# Minibinder substitutions against a bacterial DUF4440 domain-containing protein

Target sequence: MEQTIIDLSKNKWDWMRERRLEELSNLFHEKAVFVHMGATFSKNEELDVLKSGSILYKNADIQETSVQIIGSTAILLNKIRLVAVVGGNEVTNPFVVTEVYVLQEDQWKLGSMSFTKLLVP

Starting 65-residue minibinder: QPPPLSDEERIELIIEVRRLLSAAENGDISPEEFERRFEALEPPVRHAGLDEVADQLERAFRRFR

Predicted starting complex, target first:
Amino acid sequence: MEQTIIDLSKNKWDWMRERRLEELSNLFHEKAVFVHMGATFSKNEELDVLKSGSILYKNADIQETSVQIIGSTAILLNKIRLVAVVGGNEVTNPFVVTEVYVLQEDQWKLGSMSFTKLLVP
Amino acid sequence: QPPPLSDEERIELIIEVRRLLSAAENGDISPEEFERRFEALEPPVRHAGLDEVADQLERAFRRFR
């Protein structure tokens, strides 16, 4: 159960890096919400910034992972060092990324992802 | 010249541009309102060093009018 969520998260980071929009769209719940350090994106907005190249995920170095299964909800935290291209500019930042998965029709769907920037690298 | 924007401020500018472009694509905004918002957004987007995002915005402005 927990390993399934860990594997989904690893696949998600790969798909984000590779800009695999169909795979991401299938993973994302239709009501998913995404928080980028204070800005809240809808599912379509999250996919759109990746499709347009406005945000690209070059490398997510996953340093620590924890998972809590609470009924039909799974909360995964990844401590990462992310190399991203934001509006054409490459930046590197440390984050704890919260990923909330919900079990729907025997499939885990991503319901939320939130990037919390760490103050200390 | 204002100080360089934070990563947080750059993300906020990006999503505002993408929202404006989406409104234009969906027919949810008049050409007059698009121009007004373009004029308000393009300079700070350029100042933030987000030239590729500003280029997207400018191309949409040319097509929309």

The target site combined strand residues (His36, Ala39 to Phe41, Val86, Asn89, Val91, Asn93), a helical stretch from Glu45 to Ser52, and loops carrying Met37, Ser54, Gly87 and Gly88. The starting binder met it mainly through helix 1, with further contacts from the loop residues Gly49 and Leu50. All structures and binding effects here were computed, not measured.

## Q1G, D7L and I15L

This variant was expected to be a stronger binder than the starting design and became the current lead. Binder Asp7 had formed a hydrogen bond with target Asn93 and a salt bridge with Lys117, whereas Leu7 packed against Met37 and Val86. Burying this greasy patch may have been worth more than the polar pairings, though no substitution was tested alone.

Binder Leu15 kept the isoleucine's contacts with target Phe41 and Glu45, and position 1 stayed free of the target. Binder Ile11 gained target His36 and lost Ile55.

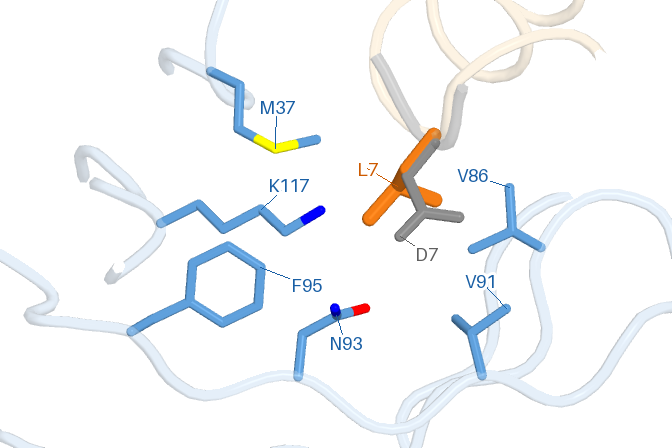
D7L near target Met37, Val86, Asn93 and Lys117, with the old side chain gray, the new one orange and target residues blue. Each close-up shows one of several predicted models, with close polar atoms joined by dashes; the text follows the consensus of the predictions, so the two can differ.

## L7V, L15Q and E52D

Together these were expected to hurt badly, and the current lead stood. Binder Val7 kept target Met37 but traded Val86 for Val91. Binder Gln15 stayed on target Phe41 and hydrogen-bonded to the Thr40 backbone, but lost Glu45; a polar amide probably suited the aromatic surface less than leucine. Binder position 52, in helix 3, only grazed target Gly88 with either acid.

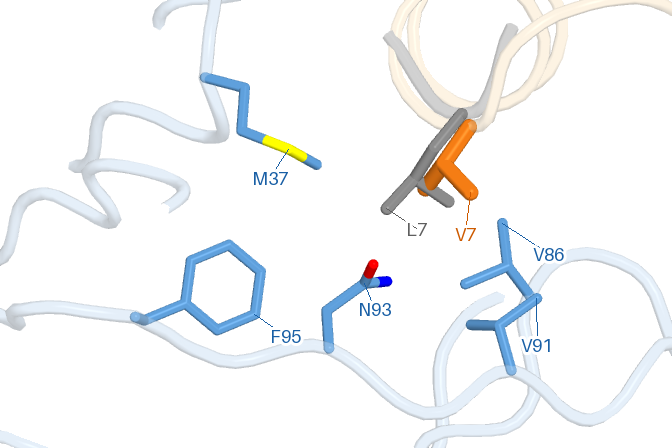
L7V beside target Met37, Val86 and Val91.

## E8A, E12S and L15A

A weaker binder was expected from this trio, which was dropped. In helix 1, Ala8 still touched target Met37, and Ser12 gave up a faint contact with Gly38 and Ala39. Binder Ala15 touched target Phe41 but no longer reached Glu45. The smaller side chains plausibly left the interface underfilled, even though binder Arg18 gained target Ser52.

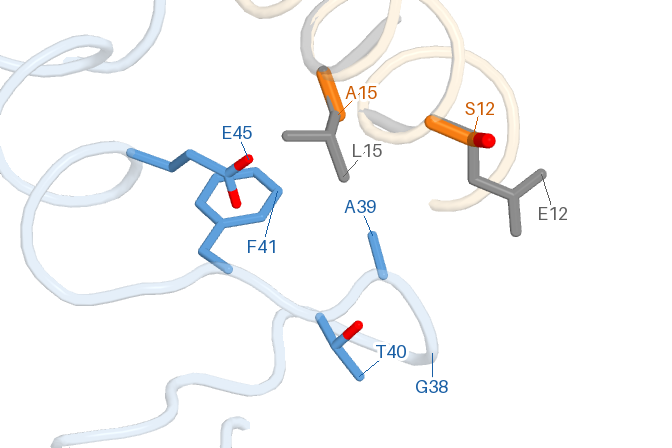
L15A and E12S with target Gly38, Ala39, Phe41 and Glu45.

## L15V

Alone, L15V was expected to give a much weaker binder, so Leu15 stayed. Valine kept target Phe41 but lost Glu45, and binder Gly49 lost its backbone hydrogen bond to target Asn89. Size alone could not explain why the alanine variant had suffered less. Valine's beta-branching, which is less comfortable in a helix, may have compounded its short reach.

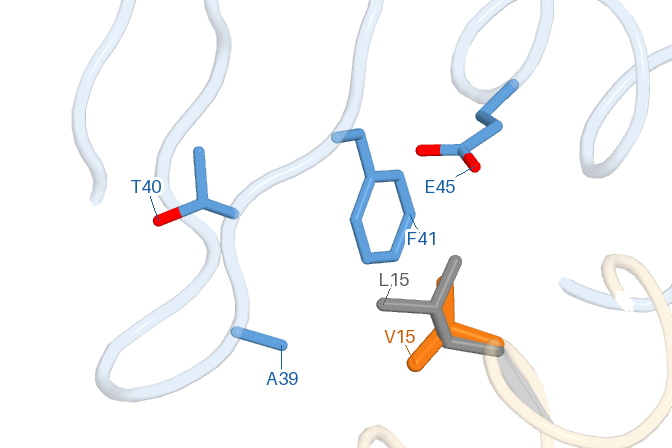
L15V next to target Phe41 and Glu45.

## L7V

This single substitution was expected to hurt and was not kept. Binder Leu7 had bridged target Met37 and Val86, while valine touched only Val91. The patch apparently needed leucine's length as well as its hydrophobicity.

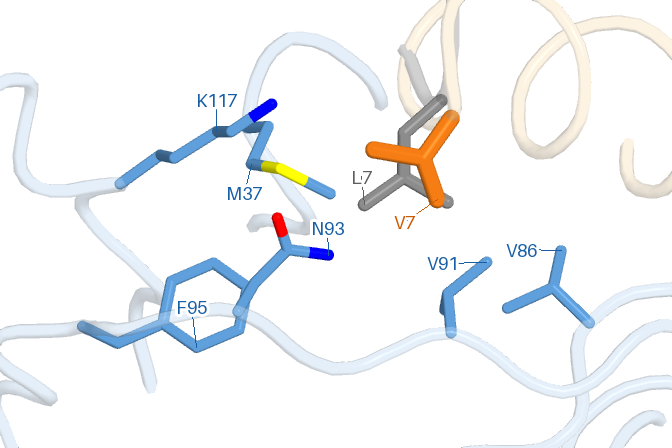
L7V among target Met37, Val86 and Val91.

## L7W, I11Q and R18T

The variant was expected to be a far weaker binder and was discarded. No reliable binding arrangement emerged, so only the old contacts could be read. Bulky tryptophan replaced the leucine on target Met37 and Val86, polar glutamine replaced the isoleucine on His36 and Phe41, and threonine removed the salt bridge to Asp48. Any of these could have been responsible.

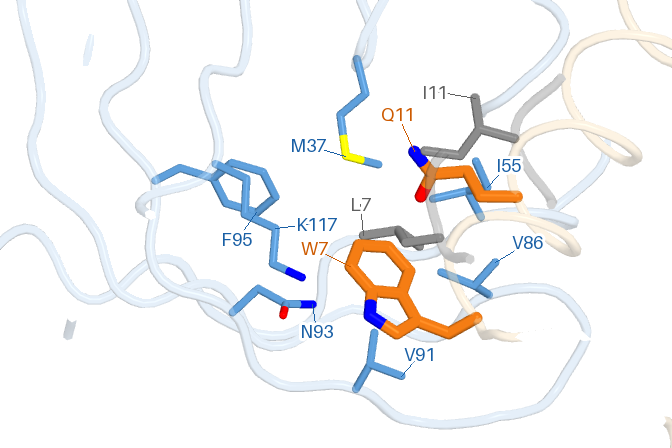
L7W and I11Q with target Met37, Ile55, Val86 and Phe95.

## E8Y, I11D and R18E

This set was also expected to hurt severely, leaving the current lead unchanged. The binder's placement was uncertain. Binder Asp11 would have put a charge against target Phe41, and Glu18 would probably have repelled target Asp48, the arginine's former partner. Tyrosine also added bulk where binder Glu8 had rested on target Met37.

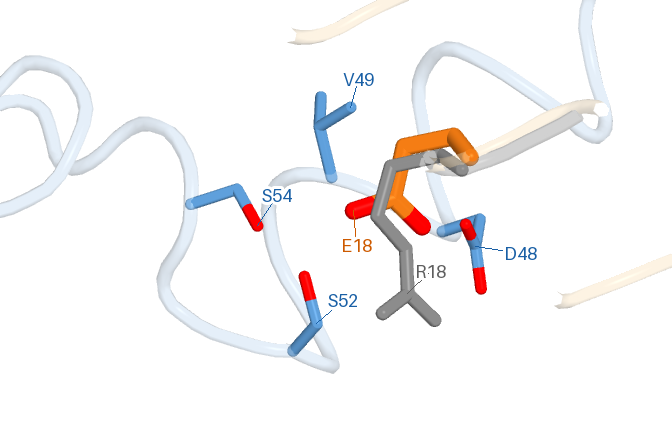
R18E near target Asp48 and Ser52, with the variant overlaid on the earlier design's pose.

## L7Y, I11M and R19L

A much weaker binder was expected, and the variant was set aside with no dependable model of its complex. Binder Arg19 had hydrogen-bonded to the target Thr40 backbone and both packed against and formed a salt bridge with Glu45. Leucine could supply neither polar interaction. Tyrosine at 7 and flexible methionine at 11 may also have fitted their hydrophobic sites poorly.

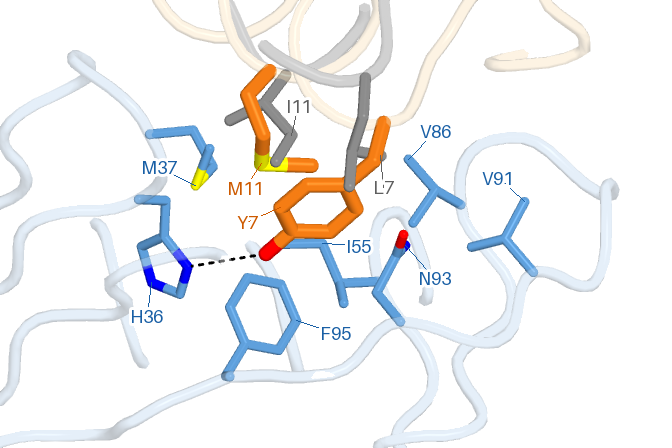
L7Y and I11M with target His36, Met37 and Val86.

## E52V

E52V was expected to help, and this variant became the current lead. Binder Glu52 had only brushed target Gly88, whereas valine packed against Gly87 and Gly88. Glycines leave their backbone exposed, which probably favored a compact nonpolar neighbor over a carboxylate. Also in helix 3, binder Gln56 gained hydrogen bonds to target Ser54 and the Ser52 backbone.

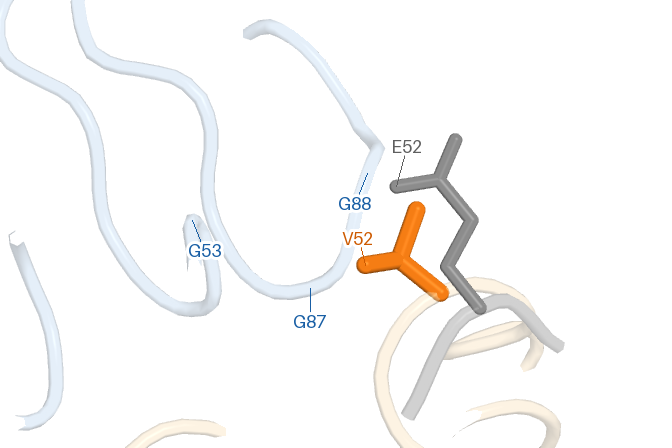
E52V against target Gly87 and Gly88.

## D51E

Little change in binding was expected from D51E, so the current lead was retained. Binder Asp51, in helix 3, had hardly touched target Gly87, while Glu51 formed a backbone-to-backbone hydrogen bond with it. That bond did not involve the longer side chain and brought no evident gain.

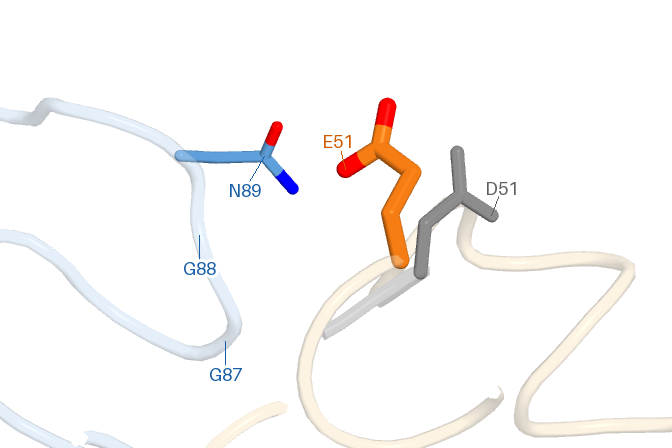
D51E near target Gly87, Gly88 and Asn89.

## S22K, P31R and E39Q

These were expected neither to help nor to hurt appreciably, and were not adopted. In helix 1, Lys22 packed against target Asp48, which serine had only skimmed, but formed no salt bridge. Binder positions 31 and 39, in helix 2, lay away from the interface.

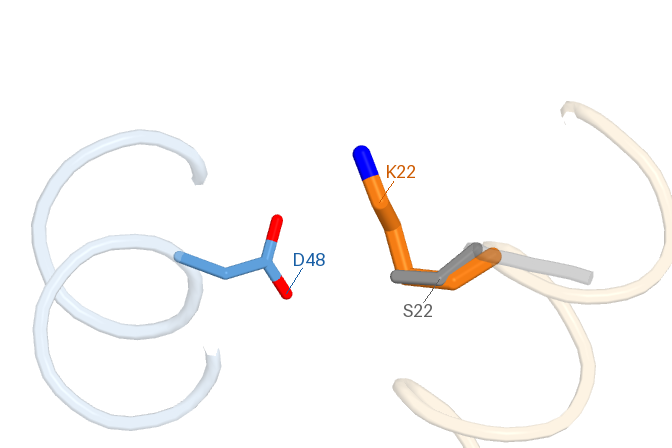
S22K beside target Asp48.

## E8P, E42H and R59E

The variant was expected to bind about as well as the current lead, which stayed in place. Binder Pro8 kept the contact with target Met37, suggesting that it did not need a charge, and binder Glu12 settled against target Ala39. Binder positions 42 and 59 made no lasting contact before or after.

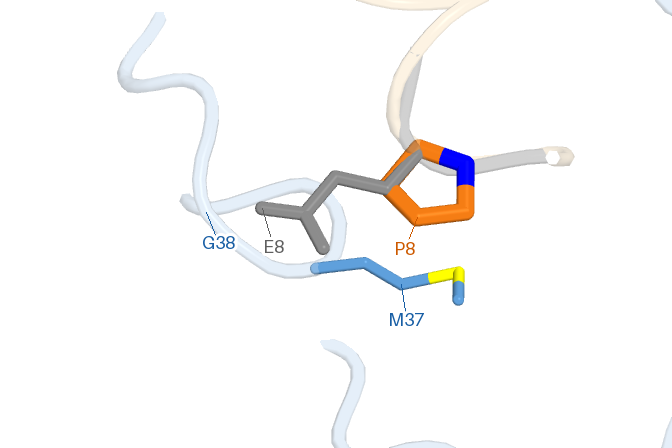
E8P with target Met37 and Gly38.

## E12H, I14F and L15I

This combination was expected to hurt greatly and was rejected. It could not be placed on the target with confidence. Phenylalanine may have crowded the space where binder Ile14 met target Val86, and histidine altered a position close to target Gly38 and Ala39. Ile15 had reached target Phe41 and Glu45 in the starting design, so it seemed an unlikely sole cause.

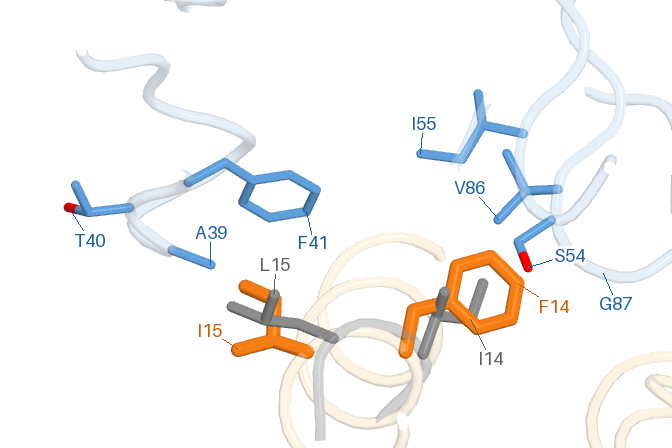
I14F and L15I with target Phe41, Ile55 and Val86.

## I11A

On its own, I11A was expected to produce a far weaker binder, and Ile11 was kept. The isoleucine had packed against target His36 and Phe41; with only a methyl group there, no convincing complex was predicted. This pointed to Ile11 as a hydrophobic anchor, whose loss may have contributed to the earlier results at this position.

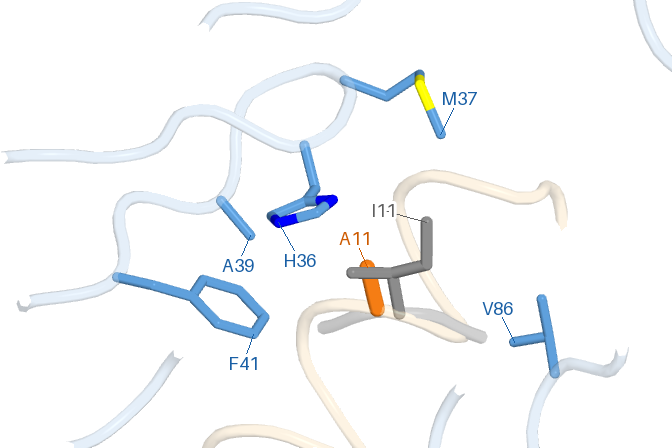
I11A facing target His36 and Phe41.

## I11L, I14T and G49F

A large loss of binding was expected here, so none of these was carried forward. The binding arrangement was again unresolved. Leucine reshaped the binder's anchor at 11, and threonine brought a hydroxyl toward target Val86. Phenylalanine may have strained the binder loop in which Gly49 hydrogen-bonded to target Asn89. Their separate effects were unknown.

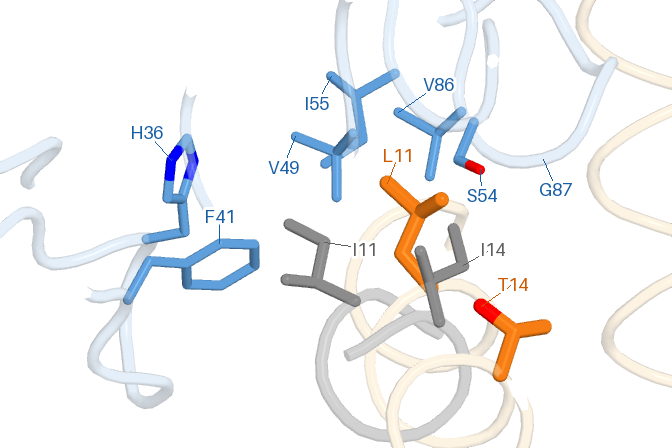
I11L and I14T near target His36, Phe41 and Val86, with the variant overlaid on the earlier design's pose.

## I11R, R18Q and D51L

These were expected to make a much weaker binder, and the current lead held. No trustworthy complex was obtained. Binder Arg11 would have brought a long, charged chain to target His36 and Phe41, while neutral Gln18 could not form the salt bridge to target Asp48. Binder Asp51 had been marginal, so its replacement probably mattered less.

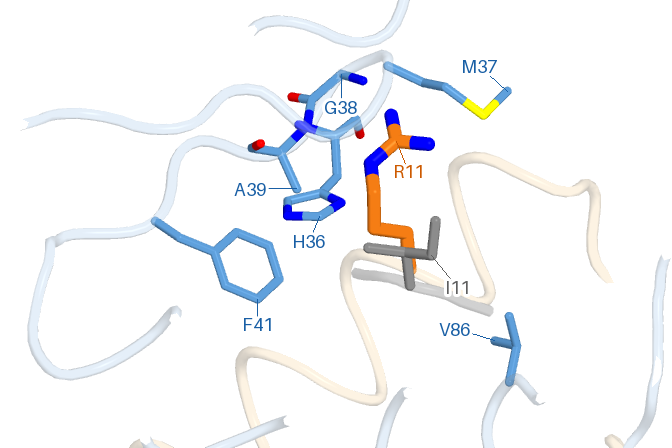
I11R near target His36 and Phe41, with the variant overlaid on the earlier design's pose.

## P3E, L21I and E42H

The variant was expected to be a stronger binder and took over as the current lead. Binder positions 3 (N-terminal loop), 21 (helix 1) and 42 (helix 2) had no persistent target contact before or after, so the contacts did not explain the gain. An effect on the binder's own fold was possible.

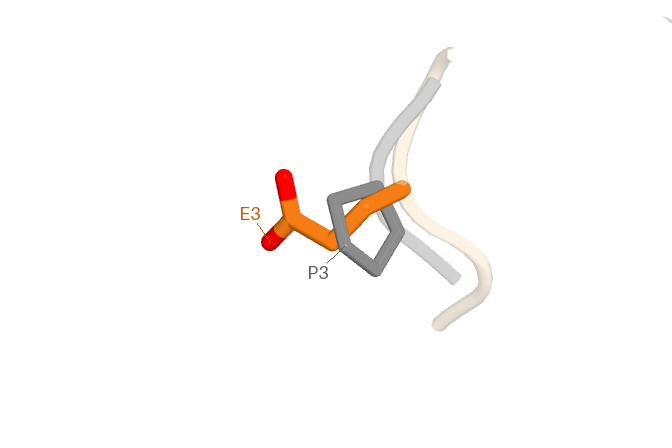
P3E, with no target residue close enough to be drawn.

## H47Y

H47Y was expected to leave binding essentially unchanged and was not kept. Neither side chain at this helix 2 position engaged the target. Binder Glu8 lost a contact with target Gly38, at no apparent cost.

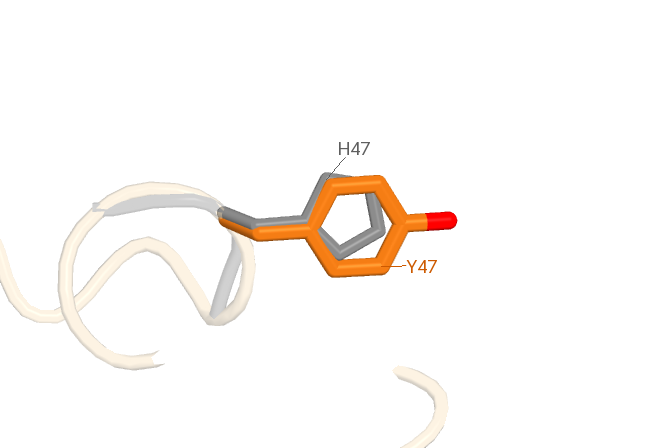
H47Y, with no target residue near enough to be shown.

## The resulting design

The best design overall carried Q1G, P3E, D7L, I15L, L21I, E42H and E52V. It was expected to be a far stronger binder than the starting design, and its interface was modelled with confidence.

Final sequence: GPEPLSLEERIELILEVRRLISAAENGDISPEEFERRFEALHPPVRHAGLDVVADQLERAFRRFR

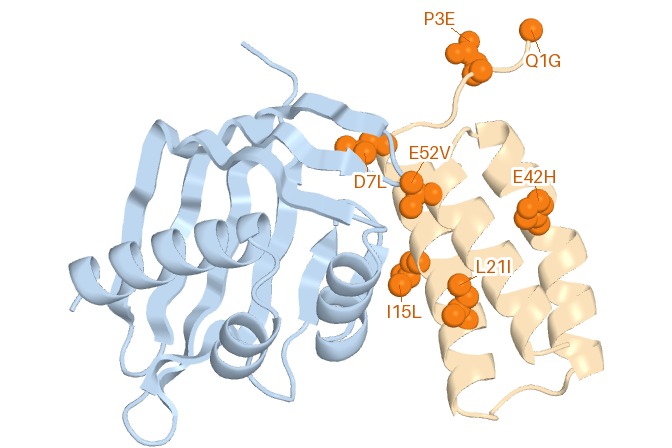
The whole final complex, with the target pale blue, the binder pale orange and side chains that differ from the start as orange spheres.

## What the target wanted from a binder

The predictions favored a row of medium-sized aliphatic side chains on binder helix 1: Leu7 on target Met37 and Val86, Ile11 on His36 and Phe41, Ile14 on Val86, and Leu15 on Phe41 and Edge residue Glu45. Single substitutions supported positions 7, 11 and 15 directly. Beside this row, binder Arg18 and Arg19 paired with target Asp48 and Glu45, although they were only ever replaced alongside Ile11.

The predictions also favored compact, nonpolar binder Val52 against target Gly87 and Gly88, accompanied by hydrogen bonds from binder Gln56 to target Ser52 and Ser54. Binder Gly49 and Leu50 completed the contact with target Asn89 and Gly87.

The clearest thing to avoid was shortening binder positions 7, 11 or 15. Aromatics at 7 or 14, polar or charged groups in the hydrophobic row, and loss of either arginine were also disfavored, though only in combination with other substitutions. Binder positions 8, 22 and 51 and the outward face of helix 2 appeared more tolerant.